The target is 30S ribosomal protein S9 from Candidatus Parvarchaeota.

Target sequence: MSKVNVFTAKRKTTVARGVIEQGDGSVYINSKSLDAYNDKLFKMMVTEPIILSGDTYKKYSFKIFVTGGGNMARATAVRAVIAKALSSKEKSLRKVFLSYDRTLLVDDKRVTEPQKPYRSAARALKQTSYR

Starting antibody Fv, numbered sequentially along each chain: VH: QVQLVQSGAEVKKPGASVKVSCKAFGYSFLWYYIHWVRQAPGQGLEWVGWIAPVIGHTNYAQKFQGRVTMTRDTSISTAYMELSRLRSDDTAVYYCARSDIYRPAYNELDYWGQGTMVTVSS VL: DIQMTQSPSSVSASVGDRVTIACRASQSVQNFLNWYQQRPGKAPQLLIYAADRLHSGVPSRFSGSGSGTDFTLTINSLQPEDFATYYCQQSYKSPWTFGGGTKLEIK

Predicted structure:
Amino acid sequence: MSKVNVFTAKRKTTVARGVIEQGDGSVYINSKSLDAYNDKLFKMMVTEPIILSGDTYKKYSFKIFVTGGGNMARATAVRAVIAKALSSKEKSLRKVFLSYDRTLLVDDKRVTEPQKPYRSAARALKQTSYR
Amino acid sequence: QVQLVQSGAEVKKPGASVKVSCKAFGYSFLWYYIHWVRQAPGQGLEWVGWIAPVIGHTNYAQKFQGRVTMTRDTSISTAYMELSRLRSDDTAVYYCARSDIYRPAYNELDYWGQGTMVTVSS
Amino acid sequence: DIQMTQSPSSVSASVGDRVTIACRASQSVQNFLNWYQQRPGKAPQLLIYAADRLHSGVPSRFSGSGSGTDFTLTINSLQPEDFATYYCQQSYKSPWTFGGGTKLEIK
Repeated sequence: MSKVNVFTAKRKTTVARGVIEQGDGSVYINSKSLDAYNDKLFKMMVTEPIILSGDTYKKYSFKIFVTGGGNMARATAVRAVIAKALSSKEKSLRKVFLSYDRTLLVDDKRVTEPQKPYRSAARALKQTSYR
Repeated sequence: QVQLVQSGAEVKKPGASVKVSCKAFGYSFLWYYIHWVRQAPGQGLEWVGWIAPVIGHTNYAQKFQGRVTMTRDTSISTAYMELSRLRSDDTAVYYCARSDIYRPAYNELDYWGQGTMVTVSS
Repeated sequence: DIQMTQSPSSVSASVGDRVTIACRASQSVQNFLNWYQQRPGKAPQLLIYAADRLHSGVPSRFSGSGSGTDFTLTINSLQPEDFATYYCQQSYKSPWTFGGGTKLEIK
């Protein structure tokens, strides 16, 4: 049971893990073909890195297991596994994925510096009212 | 009763642009690529590119890069192809066709529009 | 670009004949190979996808075979409606190129 690469993505309590192998572009999530999923939004999100990859995905098959969380967190985690796996095979896709949505490659919420309440809030209010 | 209905024939002068529409009926527009394929009179088929309506992402043949723009309006299930800086050798019938985004088999173009003749002449 | 070469460019045959059309790719396309029929003045129609899978509603007298670089469309027992132009097309790598076509004419 030798694995070449295992890709992992997390969102809150959701963890997705998957492998990429030579294949025909097929995607399996928890042993079920993506085709067979009924949730349209879930399917749309999982399909985003596939669309963005053009033809690259056709060289591979993806087998992904996901646990925890709700459908949206699962979709976000699963699509990130696919994007990471594709980027490992074709580095030019990294820029494509990041320009579309950074969460395709960046796992979790980043801790951002707190905005200074006075300066940032005042600027936001001014811009809303201008103009 | 899947159907793709295209806009009518166009006559253009060199240097102009043309925008052809392709309206989808009888299926979920978001779940299929829309491809554009052209055929010059008496010639074979030439792939121009595709758009994925779900996210608006496009893929163009290099030959058309910089001159072609593909867009869509999901609220009316319609795809568009605009070709600019027209030349006489752009004279062709332009077809739209769909392929399933999810099937691992192979992006076959299973339904085609009726075609739109674009004639570029002085 | 992956070049798709069809042969022959035209065939003259009679109703009831068996016809074989060849398609060769300049590099492997695995089984991302589709076949289309185009009758005069009409849009192309899908016949075969994934090299050997018959599209819904296509008569069983049509069959496809091959993988990698060499592919064949076979039409058994030609019917009058089969006189058309046939195109192979690879969908493996952009641009998704077509073969030059094979015109099947009545003898």

All structures and outcomes here come from a model's predictions of the interface, not from measurement.

The first candidate makes the edit VH A52L, at a CDR-H2 alanine that rests against target Ile51. It is predicted to bind far more weakly than the starting design, which remains the incumbent. The model cannot place this antibody reliably, which suggests that leucine needs more room than the site offers.

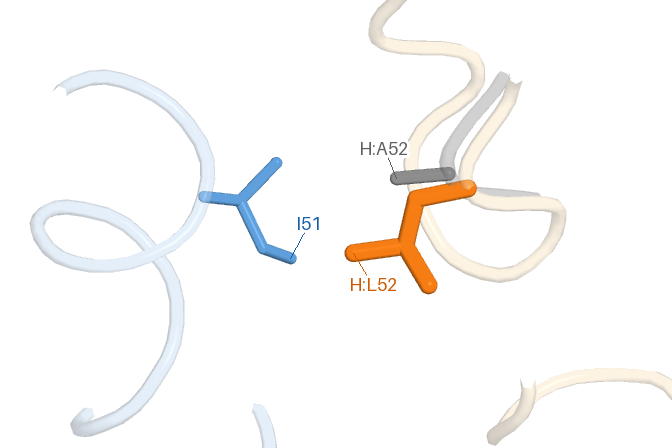
VH A52L, overlaid on the incumbent's pose beside target Ile51, with the old side chain in gray, the new one in orange and target residues in blue. Throughout, dashed lines are the polar contacts of just the one model drawn; the text follows the consensus of the predictions, so the two can differ.

VL F32Y adds a hydroxyl to a CDR-L1 ring that lies against target Asp24 and Lys58. The edit is expected to reduce affinity sharply. The tyrosine only grazes those residues, and VL Ser94 loses a hydrogen bond to target Asp55. The hydroxyl probably keeps the ring from seating as closely.

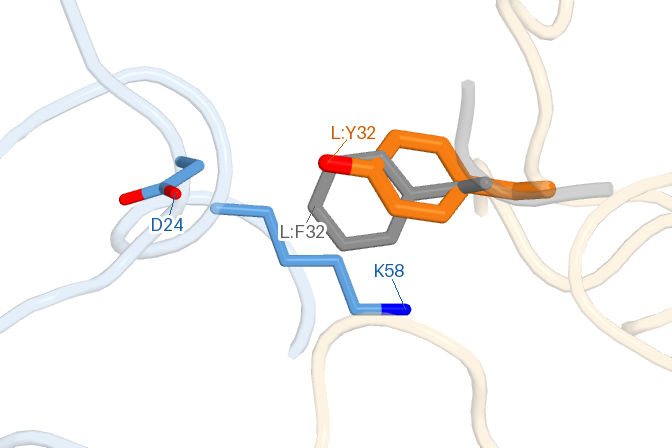
VL F32Y with target Asp24 and Lys58.

VH A52R puts a long, positive side chain in place of the alanine touching target Ile51. By the model, this candidate is much less likely to bind. No dependable pose emerges. Arginine and leucine differ in chemistry but both exceed alanine in size, so crowding is the simplest shared explanation.

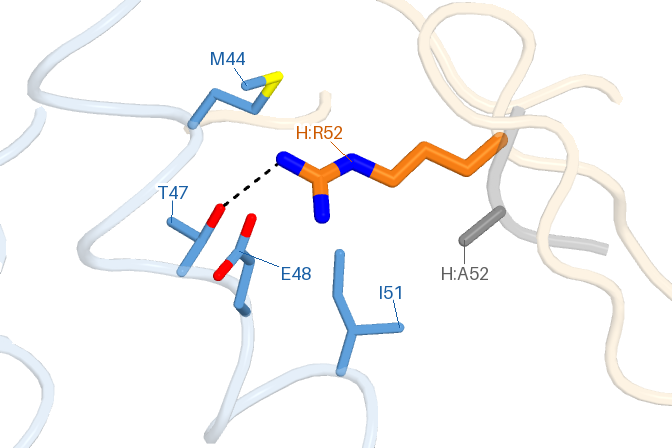
VH A52R with target Met44, Thr47, Glu48 and Ile51.

VH I55L changes a CDR-H2 isoleucine that contacts target Ile51, Leu52 and Tyr100. Predicted binding is far weaker. The leucine keeps target Ile51 but trades Leu52 and Tyr100 for Glu48, and the antibody shifts. Hydrogen bonds form elsewhere to target Tyr57 and Lys58, while VH His57 leaves target Leu52, VL Phe32 leaves target Asp24, and VH Asn107 loses its bond to target Lys58. Since leucine and isoleucine are isomers, the position of the branch appears to matter.

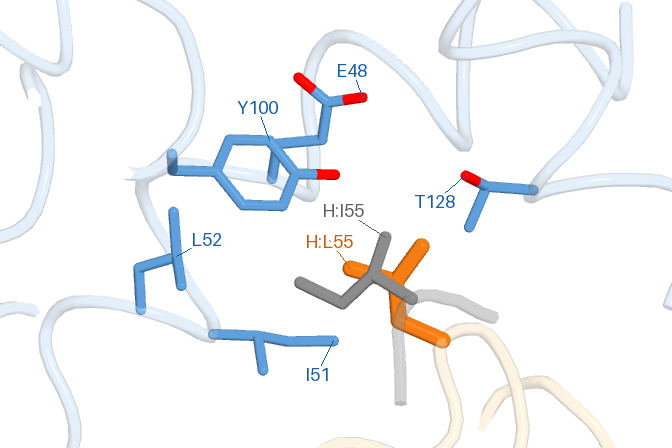
VH I55L with target Glu48, Ile51, Leu52 and Tyr100.

In VH W50M, a flexible methionine replaces a CDR-H2 tryptophan that presses on target Ile51. A large drop in affinity is expected. Methionine finds no lasting contact, VL Phe32 parts from target Asp24, and VL Ser94 loses a hydrogen bond to target Asp55. New packing elsewhere, on target Asp35 and Asp55, does not compensate. The broad, rigid ring may both cover Ile51 and brace neighbouring loops.

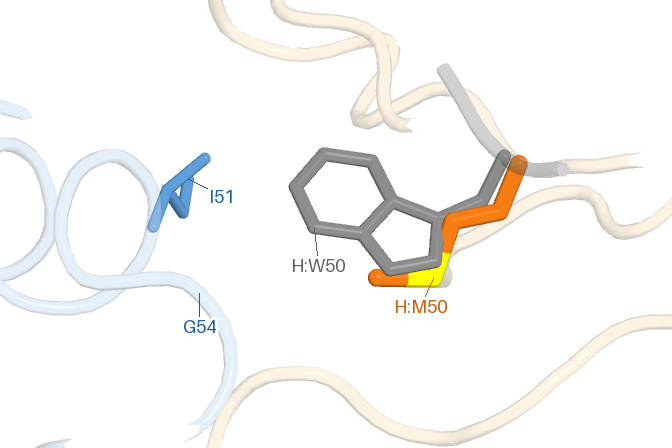
VH W50M with target Ile51 and Gly54.

VH A52T enlarges the alanine beside target Ile51 more modestly. The candidate is predicted to bind much more weakly, and its placement on the target is uncertain. Even threonine, which branches close to the backbone, seems too bulky here.

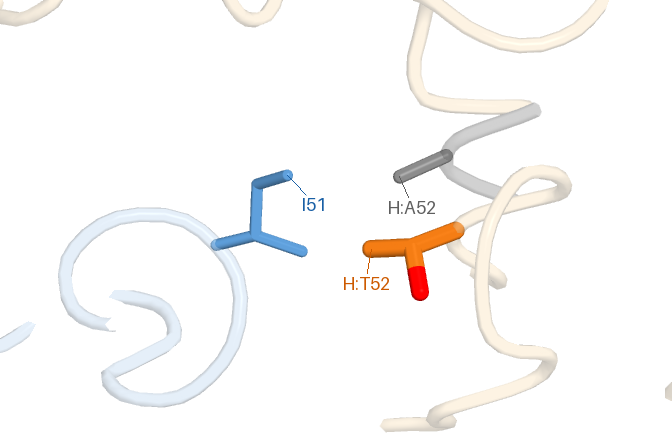
VH A52T with target Ile51.

VL W96D replaces a CDR-L3 tryptophan that hydrogen-bonds to target Asp55. This edit is expected to reduce affinity, though less severely than the preceding ones. The aspartate has no stable partner on the target. Tryptophan's ring NH can donate a hydrogen bond to a carboxylate, whereas a charged aspartate cannot, which likely accounts for part of the loss.

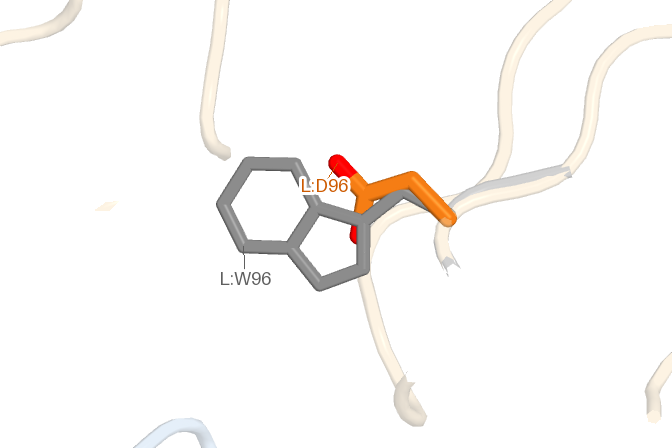
VL W96D, with the incumbent overlaid on the candidate's pose.

VH I55E brings a negative charge to the position that touches target Ile51, Leu52 and Tyr100. The model finds binding far less likely and gives no trustworthy pose. Burying a carboxylate against largely nonpolar side chains is costly. Taken with the leucine result, this suggests that the site needs both hydrophobicity and a particular shape.

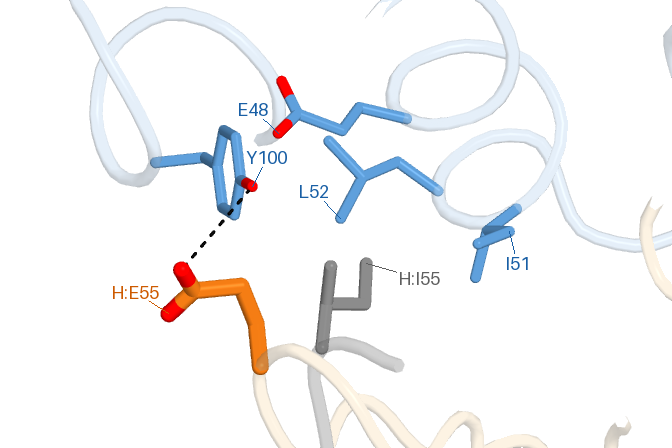
VH I55E with target Glu48, Ile51, Leu52 and Tyr100.

VL Y92D exchanges a CDR-L3 tyrosine lying against target Lys58 for an acid. The candidate is predicted to bind far more weakly. Instead of pairing with that lysine, the aspartate merely brushes target Asp55 and Lys59. The antibody moves, gaining CDR-H3 contacts but pulling VH Trp31 off target Lys40 and VH Ile55 off target Leu52 and Tyr100. Lysine has a long hydrocarbon stem, and a ring against it may be worth more here than an opposite charge nearby.

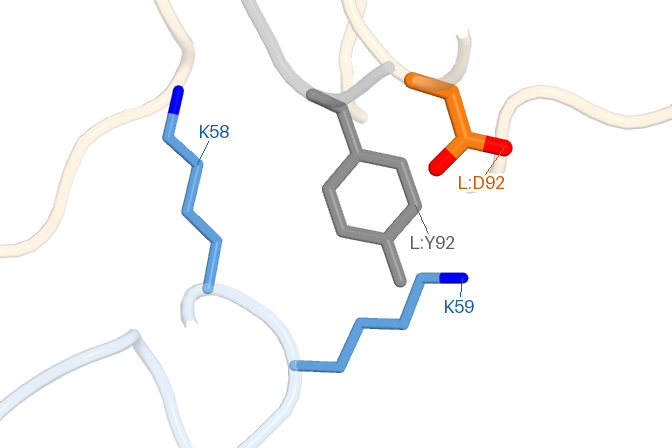
VL Y92D with target Lys58 and Lys59.

VL Q30D alters a CDR-L1 glutamine in light contact with target Gly23, Lys58 and Lys59. Expected affinity falls steeply, so the starting design is still the incumbent. The aspartate makes no persistent contact. VH Ile55 loses target Tyr100, while VH Tyr102 gains target Asp35 and VL Tyr92 gains target Lys59. These small changes do not readily explain so large an effect.

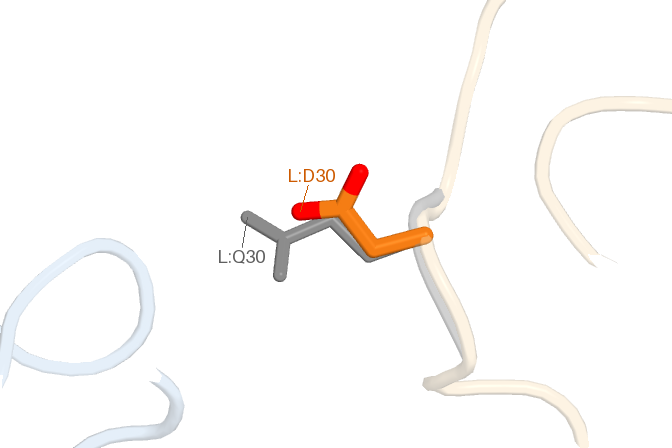
VL Q30D, with the incumbent superimposed on the candidate's pose.

VH S28D places an acid at a CDR-H1 serine that has no regular contact with the target. This candidate is predicted to bind more tightly and becomes the incumbent. The aspartate just reaches target Lys40. Attraction between opposite charges is a plausible reason, since it acts without close packing and here displaces no existing contact.

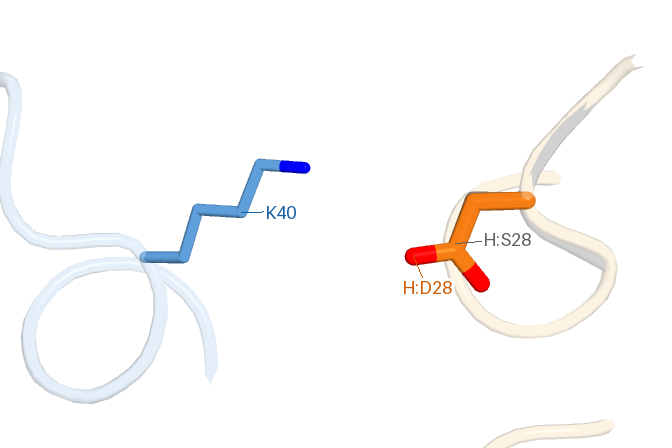
VH S28D near target Lys40, with the previous incumbent overlaid on the candidate's pose.

On that background, VH V54I lengthens a CDR-H2 valine that touches target Met44 and Ala121. Predicted affinity is essentially unchanged, and the incumbent keeps its valine. Isoleucine holds on to Met44 but not Ala121, so the extra carbon seems to be tolerated without adding anything useful.

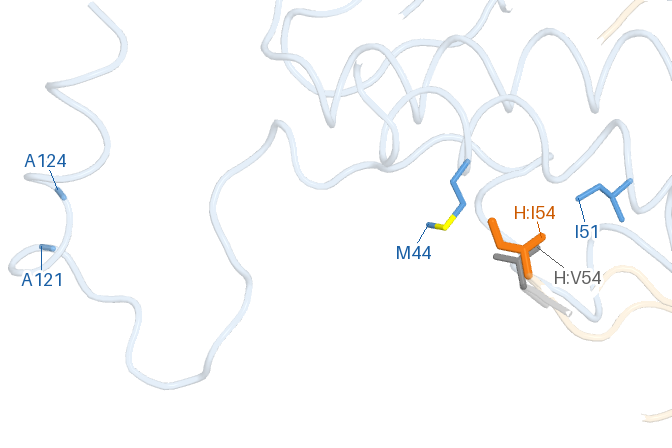
VH V54I with target Met44, Ile51, Ala121 and Ala124.

VL S94D changes a CDR-L3 serine that hydrogen-bonds to target Asp55 through both backbone and side chain. The edit is expected to enhance affinity, and it joins VH S28D in the incumbent. The backbone bond survives, but the new carboxylate sits near that of Asp55, which would ordinarily be unfavorable. Elsewhere, VL Gln30 gains a hydrogen bond to the backbone of target Lys58. That may contribute, but the local contacts do not explain the gain.

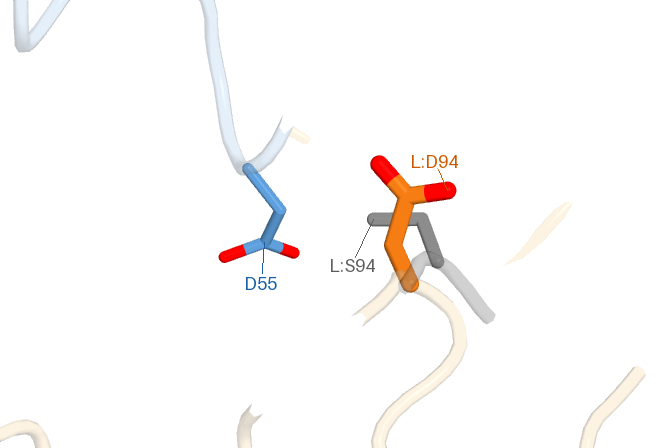
VL S94D with target Asp55.

VH I55L is now tried on the updated incumbent, where the isoleucine still meets target Ile51, Leu52 and Tyr100. By the model, the candidate is far less likely to bind. Leucine again settles on target Glu48 and Ile51. VH Ile101 loses target Thr47, VH Arg103 loses target Asp35, and the new VL Gln30 bond disappears. The same result on two backgrounds strengthens the case that isoleucine's shape matters.

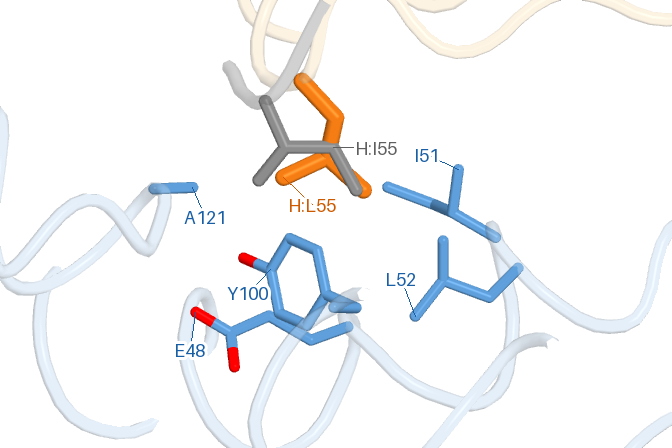
VH I55L with target Glu48, Ile51, Leu52, Tyr100 and Ala121.

VH W31D substitutes a small acid for a CDR-H1 tryptophan that leans on target Lys40. Tighter binding is predicted, and this candidate takes over as the incumbent. The aspartate stays against Lys40 and adds a salt bridge to it. Meanwhile, VH Tyr102 gains target Asp35 and VH Ile101 loses target Ile51. Charge pairing probably suits this lysine better than a large ring does.

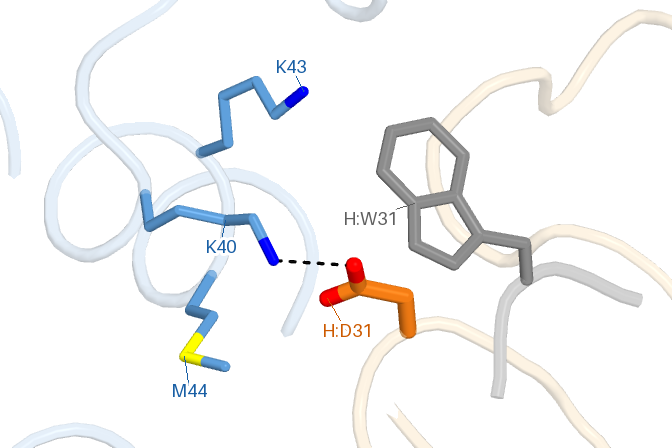
VH W31D with target Lys40, Lys43 and Met44.

The best design of the series carries VH S28D/W31D and VL S94D. It is predicted to bind far more tightly than the start, with a confidently modelled interface in which both new VH aspartates form salt bridges to target Lys40.

Its sequence: VH: QVQLVQSGAEVKKPGASVKVSCKAFGYDFLDYYIHWVRQAPGQGLEWVGWIAPVIGHTNYAQKFQGRVTMTRDTSISTAYMELSRLRSDDTAVYYCARSDIYRPAYNELDYWGQGTMVTVSS VL: DIQMTQSPSSVSASVGDRVTIACRASQSVQNFLNWYQQRPGKAPQLLIYAADRLHSGVPSRFSGSGSGTDFTLTINSLQPEDFATYYCQQSYKDPWTFGGGTKLEIK

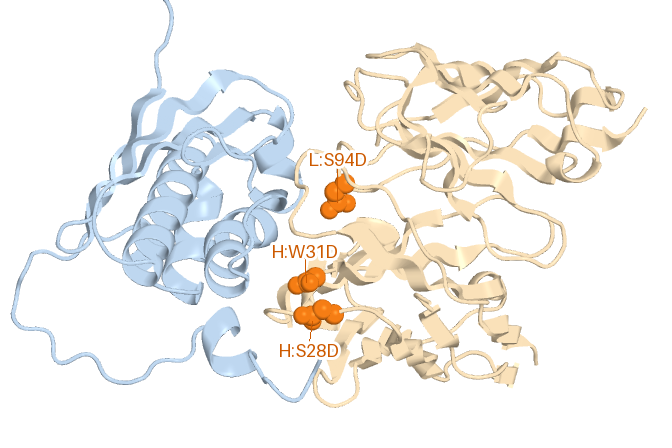
The whole final complex, with the target in pale blue, the antibody in pale orange and the side chains of VH S28D/W31D and VL S94D as orange spheres.

The predictions favor a binder that fits closely over the target's helical patch of Met44, Thr47, Ile51 and Leu52. Around Ile51, that means a broad tryptophan at VH 50, a tiny alanine at VH 52 and isoleucine at VH 55, supported by VH Tyr33 and His57. Either valine or isoleucine serves at VH 54 against target Met44. CDR-H3 extends the interface, with VH Tyr102 on target Lys43, Met44 and Thr47 and VH Pro104 and Asn107 at target Tyr57, although no edit tests that loop.

The target's lysines call for different partners. Lys40 favors acids at VH 28 and 31, whereas Lys58 favors the rings of VL Phe32 and Tyr92, with glutamine kept nearby at VL 30. At target Asp55, the model prefers tryptophan as a hydrogen-bond donor at VL 96 and, despite the like charge, aspartate over serine at VL 94. The changes to avoid are added bulk at VH 52, methionine at VH 50, leucine or glutamate at VH 55, a hydroxyl on the VL 32 ring, and aspartate at VL 30, 92 or 96.